Researcher: How does a binder grip a helix that mixes greasy, aromatic side chains with acidic ones? That is the problem at this site on the bacterial hydrogenase assembly protein HypC.

The target sequence is: MCLAVPMTITNIEGRRAVAEARGVVTSVDISLMPDVKKGDRVIVHAGFIIEKLDEEAAREIDKVWDQFLEQLEKEESV

The starting minibinder, of 94 residues, is: SRAKRIFRIFKDVLREFYEKKKDEIVEEAAEQTFDRIEEAIEGGPEALEELVDEVEEKKEEMEEEAENSEAKQLVRIIFRLFKQFLYLLLQLLQ

Modelled complex:
């Protein structure tokens, strides 16, 4: 799933990290942001970490995106 | 089309969010971006990919020009949501 949503780094192993959001766990390449640490909030695209976000911004993005997905599901499940 | 219906839903949700923030500069930029998205939907995946770059450039410009940390955060949130939506559209068209 390649959706540029905020994810949380849960583990780092070499050049790869494990990122998690909404129960989705994925392996990502950290070469564009090698300074990431466990607990960081990041944006993932095409399997790469492309940006690190502060926690408050990430929560607001998640809230708005969830509202969008909820409304989309309502209109698509007729 | 399905992309236009999904775009309408996104517009409604995003407007509700930023209208509460009462930032006229961000509102104007968001509305301009909505117009660009509508055009890019008609232009297909290549137009959408170009728009992703345009959105990132505009985000960086506005983030640098923002007067305070609250305005910077709003810019980051709004334009990240635009990028997430554009990637969703690209995924749907492939």
């Amino acid at each position: 799933m390649c959706l540029a949503v905020p994810m949380t780094i849960t583990n780092i192993e070499g050049r790869r990290a494990v990122a998690e959001a909404r129960g989705v766990v994925t392996s990502v390449d950290i070469s564009l942001m090698p300074d990431v640490k466990k607990g960081d909030r990041v944006i993932v695209h095409a399997g790469f970490i492309i940006e690190k976000l502060d926690e408050e911004a990430a929560r607001e993005i998640d809230k708005v995106w969830d509202q969008f997905l909820e409304q989309l599901e309502k209109e698509e499940s007729v | 089309s399905r992309a236009k219906r999904i775009f309408r839903i996104f517009k409604d949700v995003l407007r509700e969010f930023y209208e509460k923030k009462k930032d006229e500069i961000v509102e104007e930029a968001a509305e301009q971006t909505f117009d660009r998205i509508e055009e890019a939907i008609e232009g297909g995946p290549e137009a959408l990919e170009e728009l992703v770059d345009e959105v990132e450039e505009k985000k960086e410009e506005m983030e640098e020009e923002a007067e305070n940390s609250e305005a910077k955060q709003l810019v980051r949130i709004i334009f990240r949501l635009f990028k997430q939506f554009l990637y969703l559209l690209l995924q749907l068209l492939q």

Modeller: Every structure and binding outcome here is a computed prediction, with nothing measured in an assay. Each step makes replacements in the binder, starting from the best design so far, and only improvements carry forward.

Researcher: Do phenylalanine 17 to tyrosine and glutamine 73 to arginine raise, lower or preserve binding?

Modeller: They raise predicted binding, and both stay. Tyr17 rests on target Val64, as phenylalanine does. Arg73, on the binder's fourth helix, keeps glutamine's contact with target Ala57 and adds salt bridges to target Asp54 and Glu56. Positive charge plausibly suits that acidic patch, though neither replacement is tested alone.

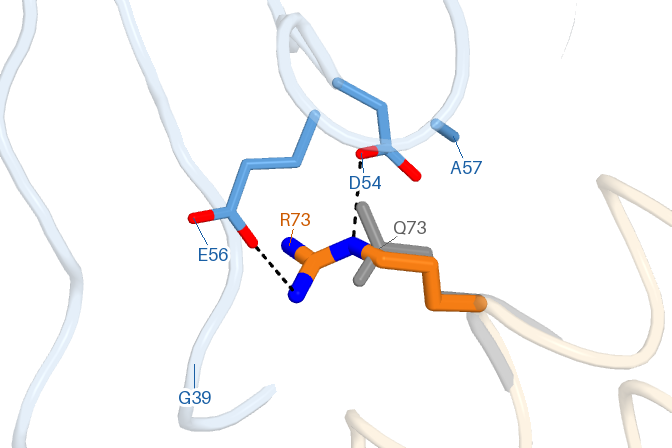
Glutamine 73 to arginine is overlaid near target Asp54, Glu56 and Ala57, with the old side chain gray, the new orange and target residues blue. Each close-up shows one of several predicted models, with close polar atoms joined by dashes; the text goes by what most predictions agree on, which may be fewer bonds.

Researcher: Suppose I order valine 13 to tryptophan with arginine 73 to lysine. Does that bind better or worse?

Modeller: Far worse, by prediction, with no reliable placement on the target. Val13 fits against target Gln67 and Phe68, where tryptophan may be too bulky, but lysine's share of the loss is unknown.

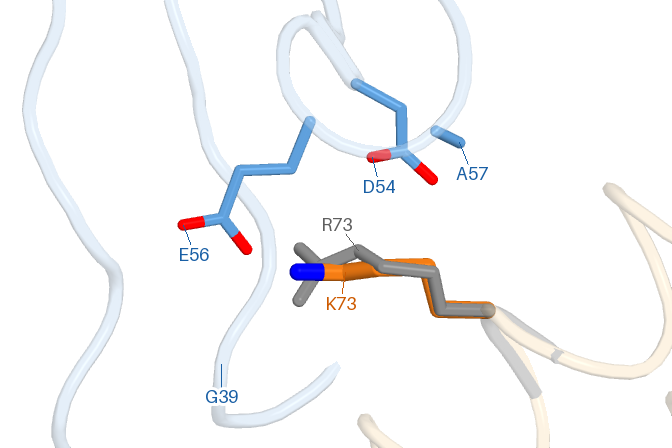
Arginine 73 to lysine is laid onto the earlier pose beside target Asp54, Glu56 and Ala57.

Researcher: Are glutamate 63 to aspartate, arginine 80 to threonine and leucine 88 to phenylalanine likely to make it stickier?

Modeller: Yes, it is predicted to be stickier, and all three carry forward. Phe88 keeps leucine's contacts with target Trp65 and Phe68 and also reaches Leu72, perhaps covering that hydrophobic face better. Binder position 80 still touches target Ile61, while 63 has no lasting contact either way. Binder Tyr17 also gains a hydrogen bond to target Glu60. The credit cannot be divided.

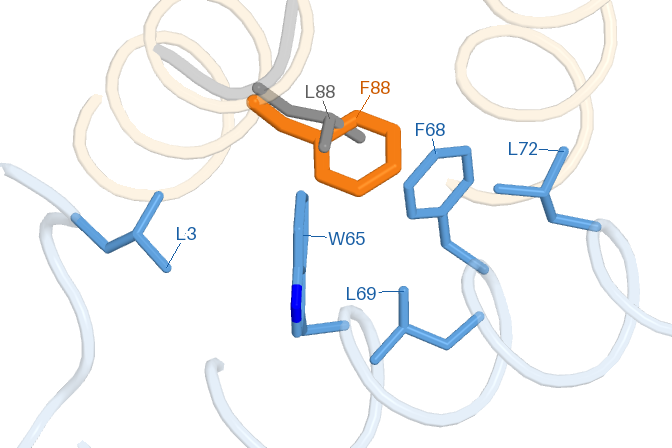
Leucine 88 to phenylalanine is overlaid near target Trp65, Phe68 and Leu72.

Researcher: Do arginine 76 to tryptophan and glutamine 91 to aspartate weaken or strengthen the association?

Modeller: They weaken the modelled association. Trp76 leans on target Glu51, which arginine only grazes, but Asp91 gives up glutamine's contact with target Met1. Binder Glu56 also comes near target Glu51, a possible repulsion.

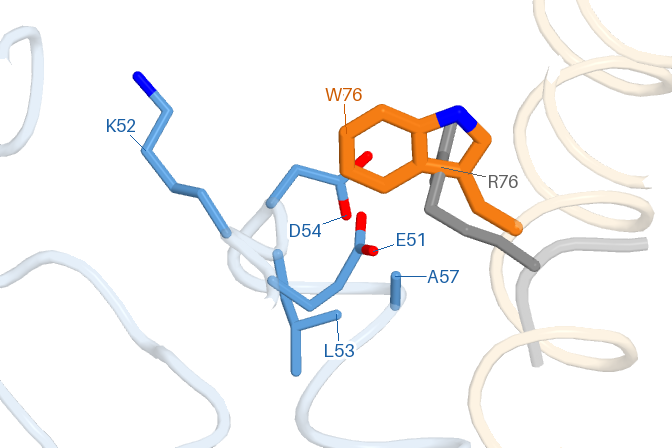
Arginine 76 to tryptophan appears with target Glu51, Leu53 and Asp54.

Researcher: With arginine 8 to alanine, isoleucine 9 to leucine and arginine 73 to tyrosine, does it bind more or less avidly?

Modeller: Less avidly, the prediction says. Leu9 keeps isoleucine's partners, but Ala8 loses the salt bridge to target Glu75, and Tyr73 trades its bridges for a hydrogen bond to the backbone of target Glu56. Lost charge pairing may be the cost.

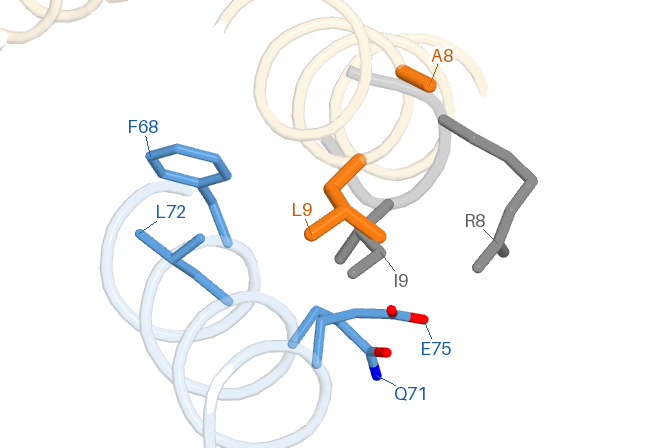
Isoleucine 9 to leucine and arginine 8 to alanine appear with target Phe68, Gln71, Leu72 and Glu75.

Researcher: What is expected from arginine 73 to leucine and phenylalanine 85 to tyrosine?

Modeller: Diminished binding is expected. Leu73 still lies against target Glu56 and Ala57 but cannot pair with acids. Tyr85 touches target Trp65 as well as Phe68, apparently without compensating.

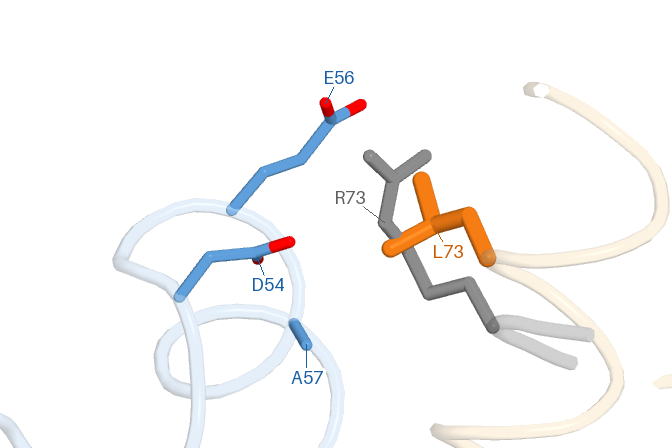
Arginine 73 to leucine appears with target Asp54, Glu56 and Ala57.

Researcher: Do arginine 8 to tyrosine and valine 13 to tyrosine raise, lower or preserve binding?

Modeller: They lower computed binding. Tyr8 loses the salt bridge to target Glu75, and Tyr13 exchanges target Phe68 for Gln71. The larger ring may fit poorly where valine meets the aromatic face.

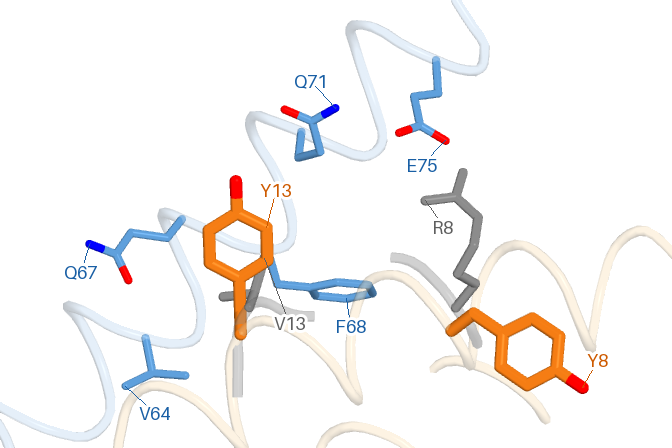
Valine 13 to tyrosine and arginine 8 to tyrosine appear with target Gln67, Phe68, Gln71 and Glu75.

Researcher: Would arginine 2 to glutamate, arginine 73 to tyrosine and leucine 81 to isoleucine bind better or worse?

Modeller: Worse; predicted binding drops. Glu2 puts negative charge beside target Glu76 in place of a salt bridge, Tyr73 again forfeits arginine's bridges, and Ile81, branched differently from leucine, misses target Trp65. Any of these could contribute.

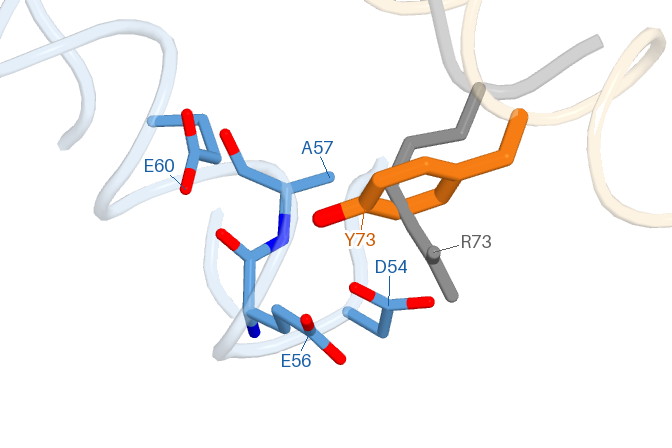
Arginine 73 to tyrosine appears with target Asp54, Glu56 and Ala57.

Researcher: Are arginine 76 to tyrosine, leucine 81 to arginine and glutamine 84 to leucine likely to make it stickier?

Modeller: No, it is predicted to be far less sticky, and no trustworthy complex emerges. Leu81 sits among target Ile61, Val64 and Trp65, so I suspect the cost of burying a charge there, though this step doesn't isolate it.

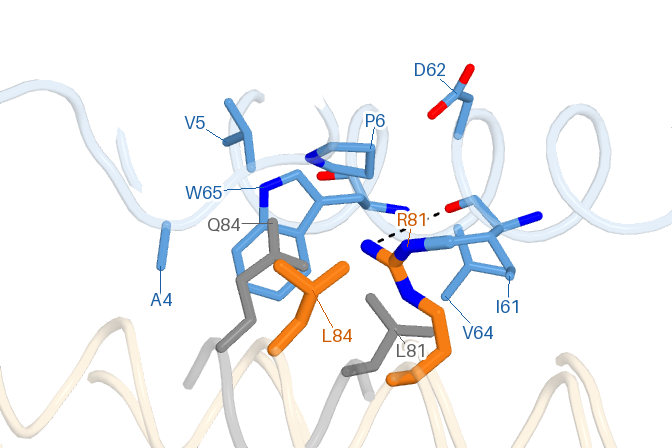
Glutamine 84 to leucine and leucine 81 to arginine appear with target Ala4, Val5, Ile61, Val64 and Trp65.

Researcher: Do valine 13 to leucine, arginine 76 to histidine and isoleucine 77 to valine weaken or strengthen association?

Modeller: They weaken it in the prediction. Leu13 and Val77 keep the same partners, and His76 engages more than arginine does, hydrogen bonding to the backbone of target Lys52. Binder Gln84 loses target Val5, but the contacts offer no clear explanation.

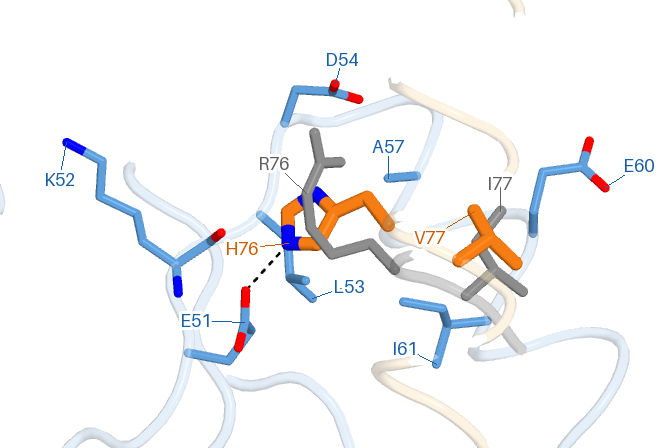
Isoleucine 77 to valine and arginine 76 to histidine appear with target Glu51, Lys52, Ala57 and Ile61.

Researcher: With phenylalanine 10 to leucine, leucine 81 to lysine and glutamine 91 to aspartate, is binding more or less avid?

Modeller: Far less avid, as modelled, with no dependable bound arrangement. Lys81 again brings charge to a hydrophobic patch, and Leu10 removes a ring that lies on target Trp65 and Phe68. Both are plausible causes.

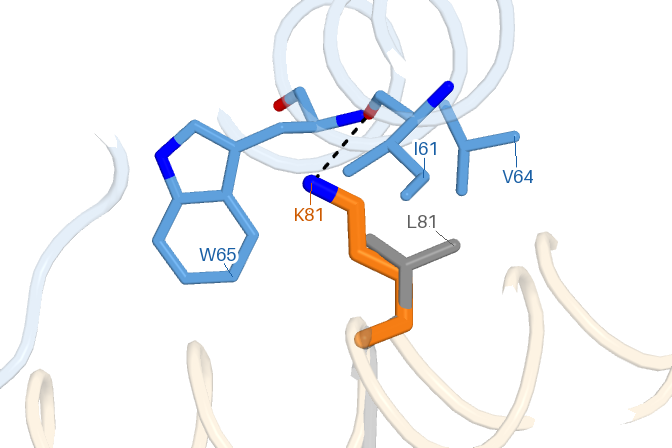
Leucine 81 to lysine appears with target Ile61, Val64 and Trp65.

Researcher: What should I expect from valine 13 to isoleucine with arginine 73 to tyrosine?

Modeller: Diminished predicted binding. Ile13 keeps valine's contacts with target Gln67 and Phe68. Tyr73 bonds to the backbone of target Glu56, which may be a poor substitute for arginine's salt bridges.

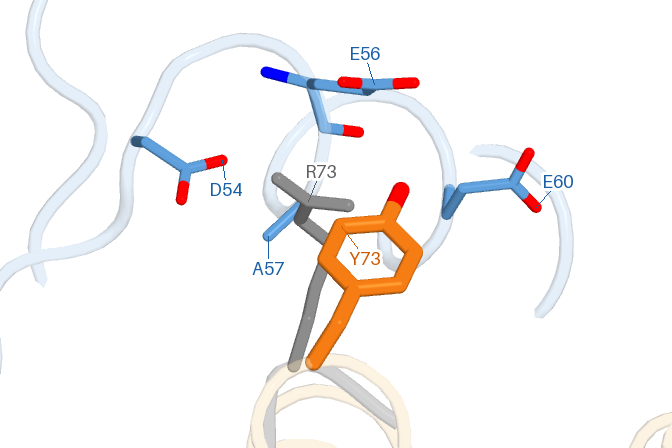
Arginine 73 to tyrosine is drawn beside target Asp54, Glu56, Ala57 and Glu60.

Researcher: Do lysine 83 to arginine and tyrosine 87 to tryptophan raise, lower or preserve binding?

Modeller: They raise predicted binding, and both join the best design so far. Arg83 forms a salt bridge with target Glu51, which lysine only brushes. Trp87 settles on target His45, where tyrosine makes glancing contact. Longer reach and a broader ring may each help engage the target's strands.

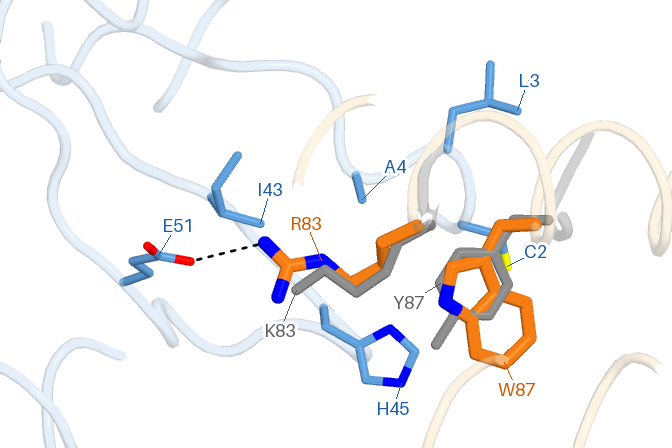
Tyrosine 87 to tryptophan and lysine 83 to arginine appear with target Ala4, His45 and Glu51.

Researcher: If I order aspartate 63 to arginine, arginine 76 to tryptophan and glutamine 91 to aspartate, is binding better or worse?

Modeller: Neither; it is computed to be about the same, so none is kept. Trp76 lies against target Glu51 and Leu53, while binder positions 63 and 91 still contribute little or no contact. Binder Ile77 loses target Ile61, so gains and losses may cancel.

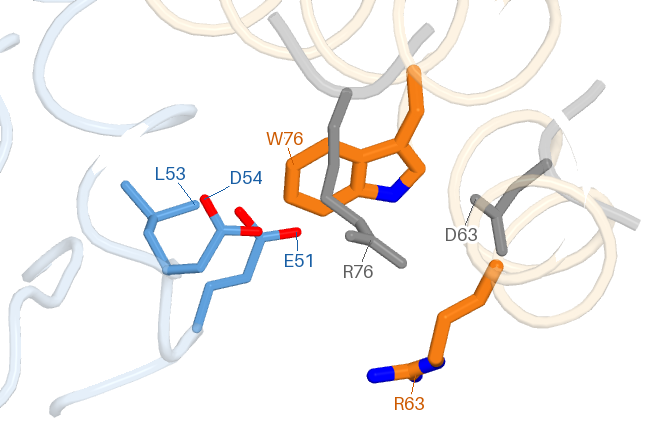
Arginine 76 to tryptophan and aspartate 63 to arginine appear with target Glu51, Leu53 and Asp54.

Researcher: Are isoleucine 6 to alanine and glutamine 84 to leucine likely to make it stickier?

Modeller: No, less sticky is the prediction. Ile6 spans target Phe68, Leu72 and Glu76, whereas alanine reaches only Phe68. Leu84 keeps glutamine's neighbours but lacks its amide. Lost packing or lost polarity could be responsible.

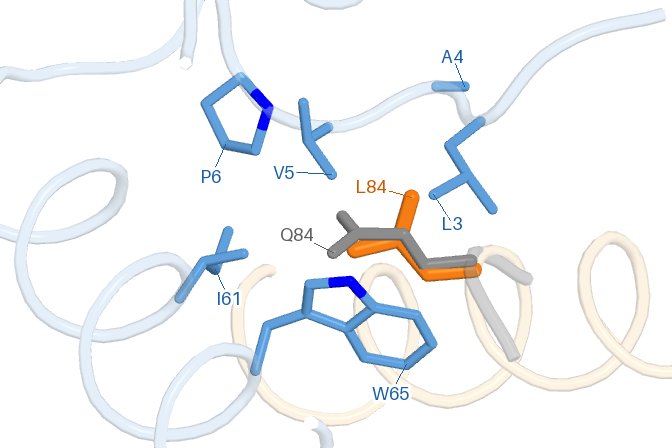
Glutamine 84 to leucine appears with target Ala4, Val5 and Trp65.

Researcher: Do isoleucine 6 to methionine, arginine 73 to proline and glutamine 84 to valine weaken or strengthen association?

Modeller: They greatly weaken the predicted association. Met6 retains only target Leu72, and Val84 only target Trp65. Pro73 loses arginine's hold altogether and, lacking a backbone amide hydrogen, may also disturb its helix.

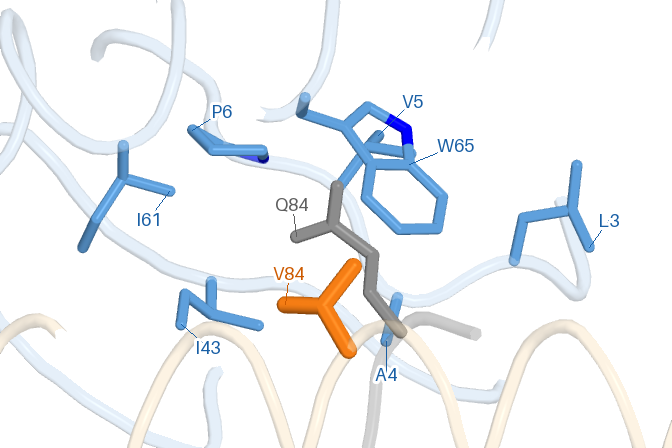
Glutamine 84 to valine appears with target Ala4, Val5 and Trp65.

Researcher: With binder glutamate 60 to glutamine and aspartate 63 to arginine, is binding more or less avid?

Modeller: Less avid, as computed. Binder position 60 remains without a stable partner, and Arg63 actually gains a salt bridge to target Glu51. Binder Arg73 stops resting on target Glu56 and Ala57, but the contacts leave the decline largely unexplained.

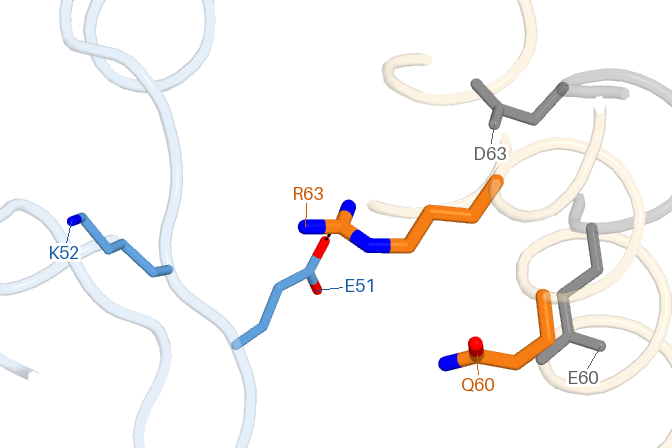
Aspartate 63 to arginine and glutamate 60 to glutamine are overlaid near target Glu51 and Lys52.

Researcher: What is the expected outcome of lysine 21 to arginine and arginine 73 to glutamine?

Modeller: Binding is expected to be about unchanged, so neither stays. Gln73 gives up the salt bridges but hydrogen bonds to target Asp54. Arg21 turns a faint contact with target Glu60 into a salt bridge, though near the positive target Lys63. Either that compensates, or position 73 can manage without charge.

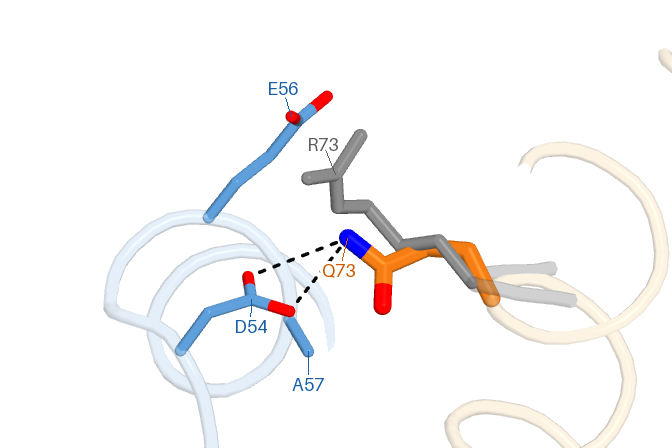
Arginine 73 to glutamine appears with target Asp54, Glu56 and Ala57.

Researcher: Do glutamine 84 to asparagine and phenylalanine 85 to tyrosine raise, lower or preserve binding?

Modeller: They lower modelled binding. The shorter Asn84 hydrogen bonds to the backbone of target Ala4 but loses Val5. Tyr85 keeps target Trp65 and Phe68, though its hydroxyl may suit those nonpolar surroundings poorly.

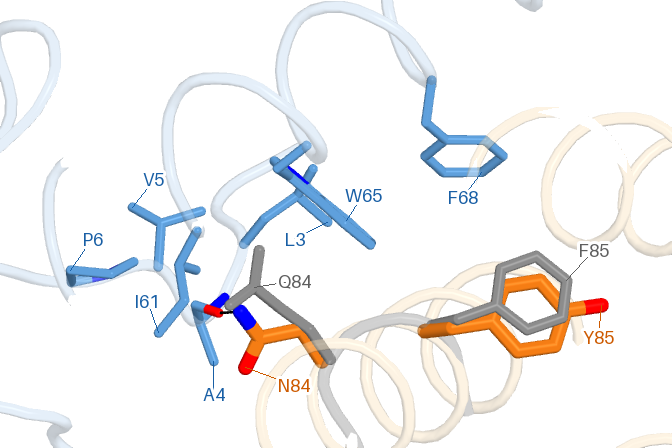
Glutamine 84 to asparagine and phenylalanine 85 to tyrosine appear with target Ala4, Val5, Trp65 and Phe68.

Researcher: Which design is best overall?

Modeller: The one carrying Tyr17, Asp63, Arg73, Thr80, Arg83, Trp87 and Phe88. It is predicted to bind far better than the start, with a confidently modelled interface.

Its sequence is: SRAKRIFRIFKDVLREYYEKKKDEIVEEAAEQTFDRIEEAIEGGPEALEELVDEVEEKKEEMDEEAENSEAKRLVRIIFTLFRQFLWFLLQLLQ

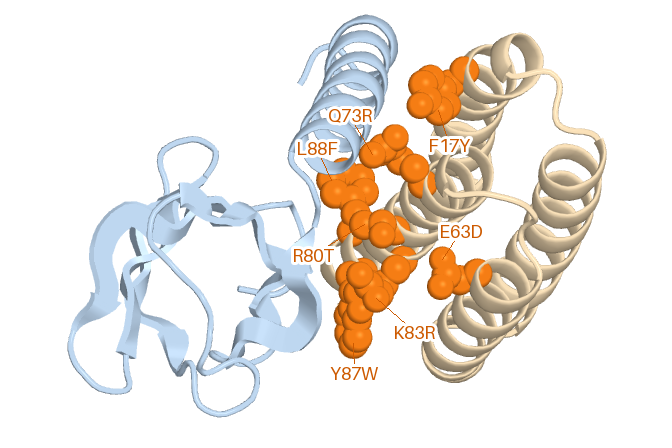
The final complex shows the target in pale blue and the binder in pale orange, with side chains that differ from the start as orange spheres.

Researcher: So what does this target want from a binder?

Modeller: The predictions favor a hydrophobic centre built from the binder's first and fourth helices. Binder Ile6, Ile9, Phe10, Phe85 and Phe88 cover the target's Trp65, Phe68 and Leu72 face, alongside a compact Val13, while binder Ile77, Thr80 and Leu81 meet target Ile61. Binder Gln84 reaches target Ala4 and Val5, Trp87 offers a broad ring to target His45, and Tyr17 combines packing with a hydrogen bond to target Glu60.

Around that centre they favor positive side chains facing acids: binder Arg2 and Arg5 at target Glu76, Lys59 and Arg83 at target Glu51, and Arg73 at target Asp54 and Glu56, although Gln73 does about as well when paired with Arg21.

They disfavor designs with charge at binder position 81, large rings at 13, an acid at 2, alanine at 6, tyrosine at 85, shorter or nonpolar side chains at 84, or leucine, tyrosine or proline at 73. Because every step combines replacements, each of these preferences remains an inference.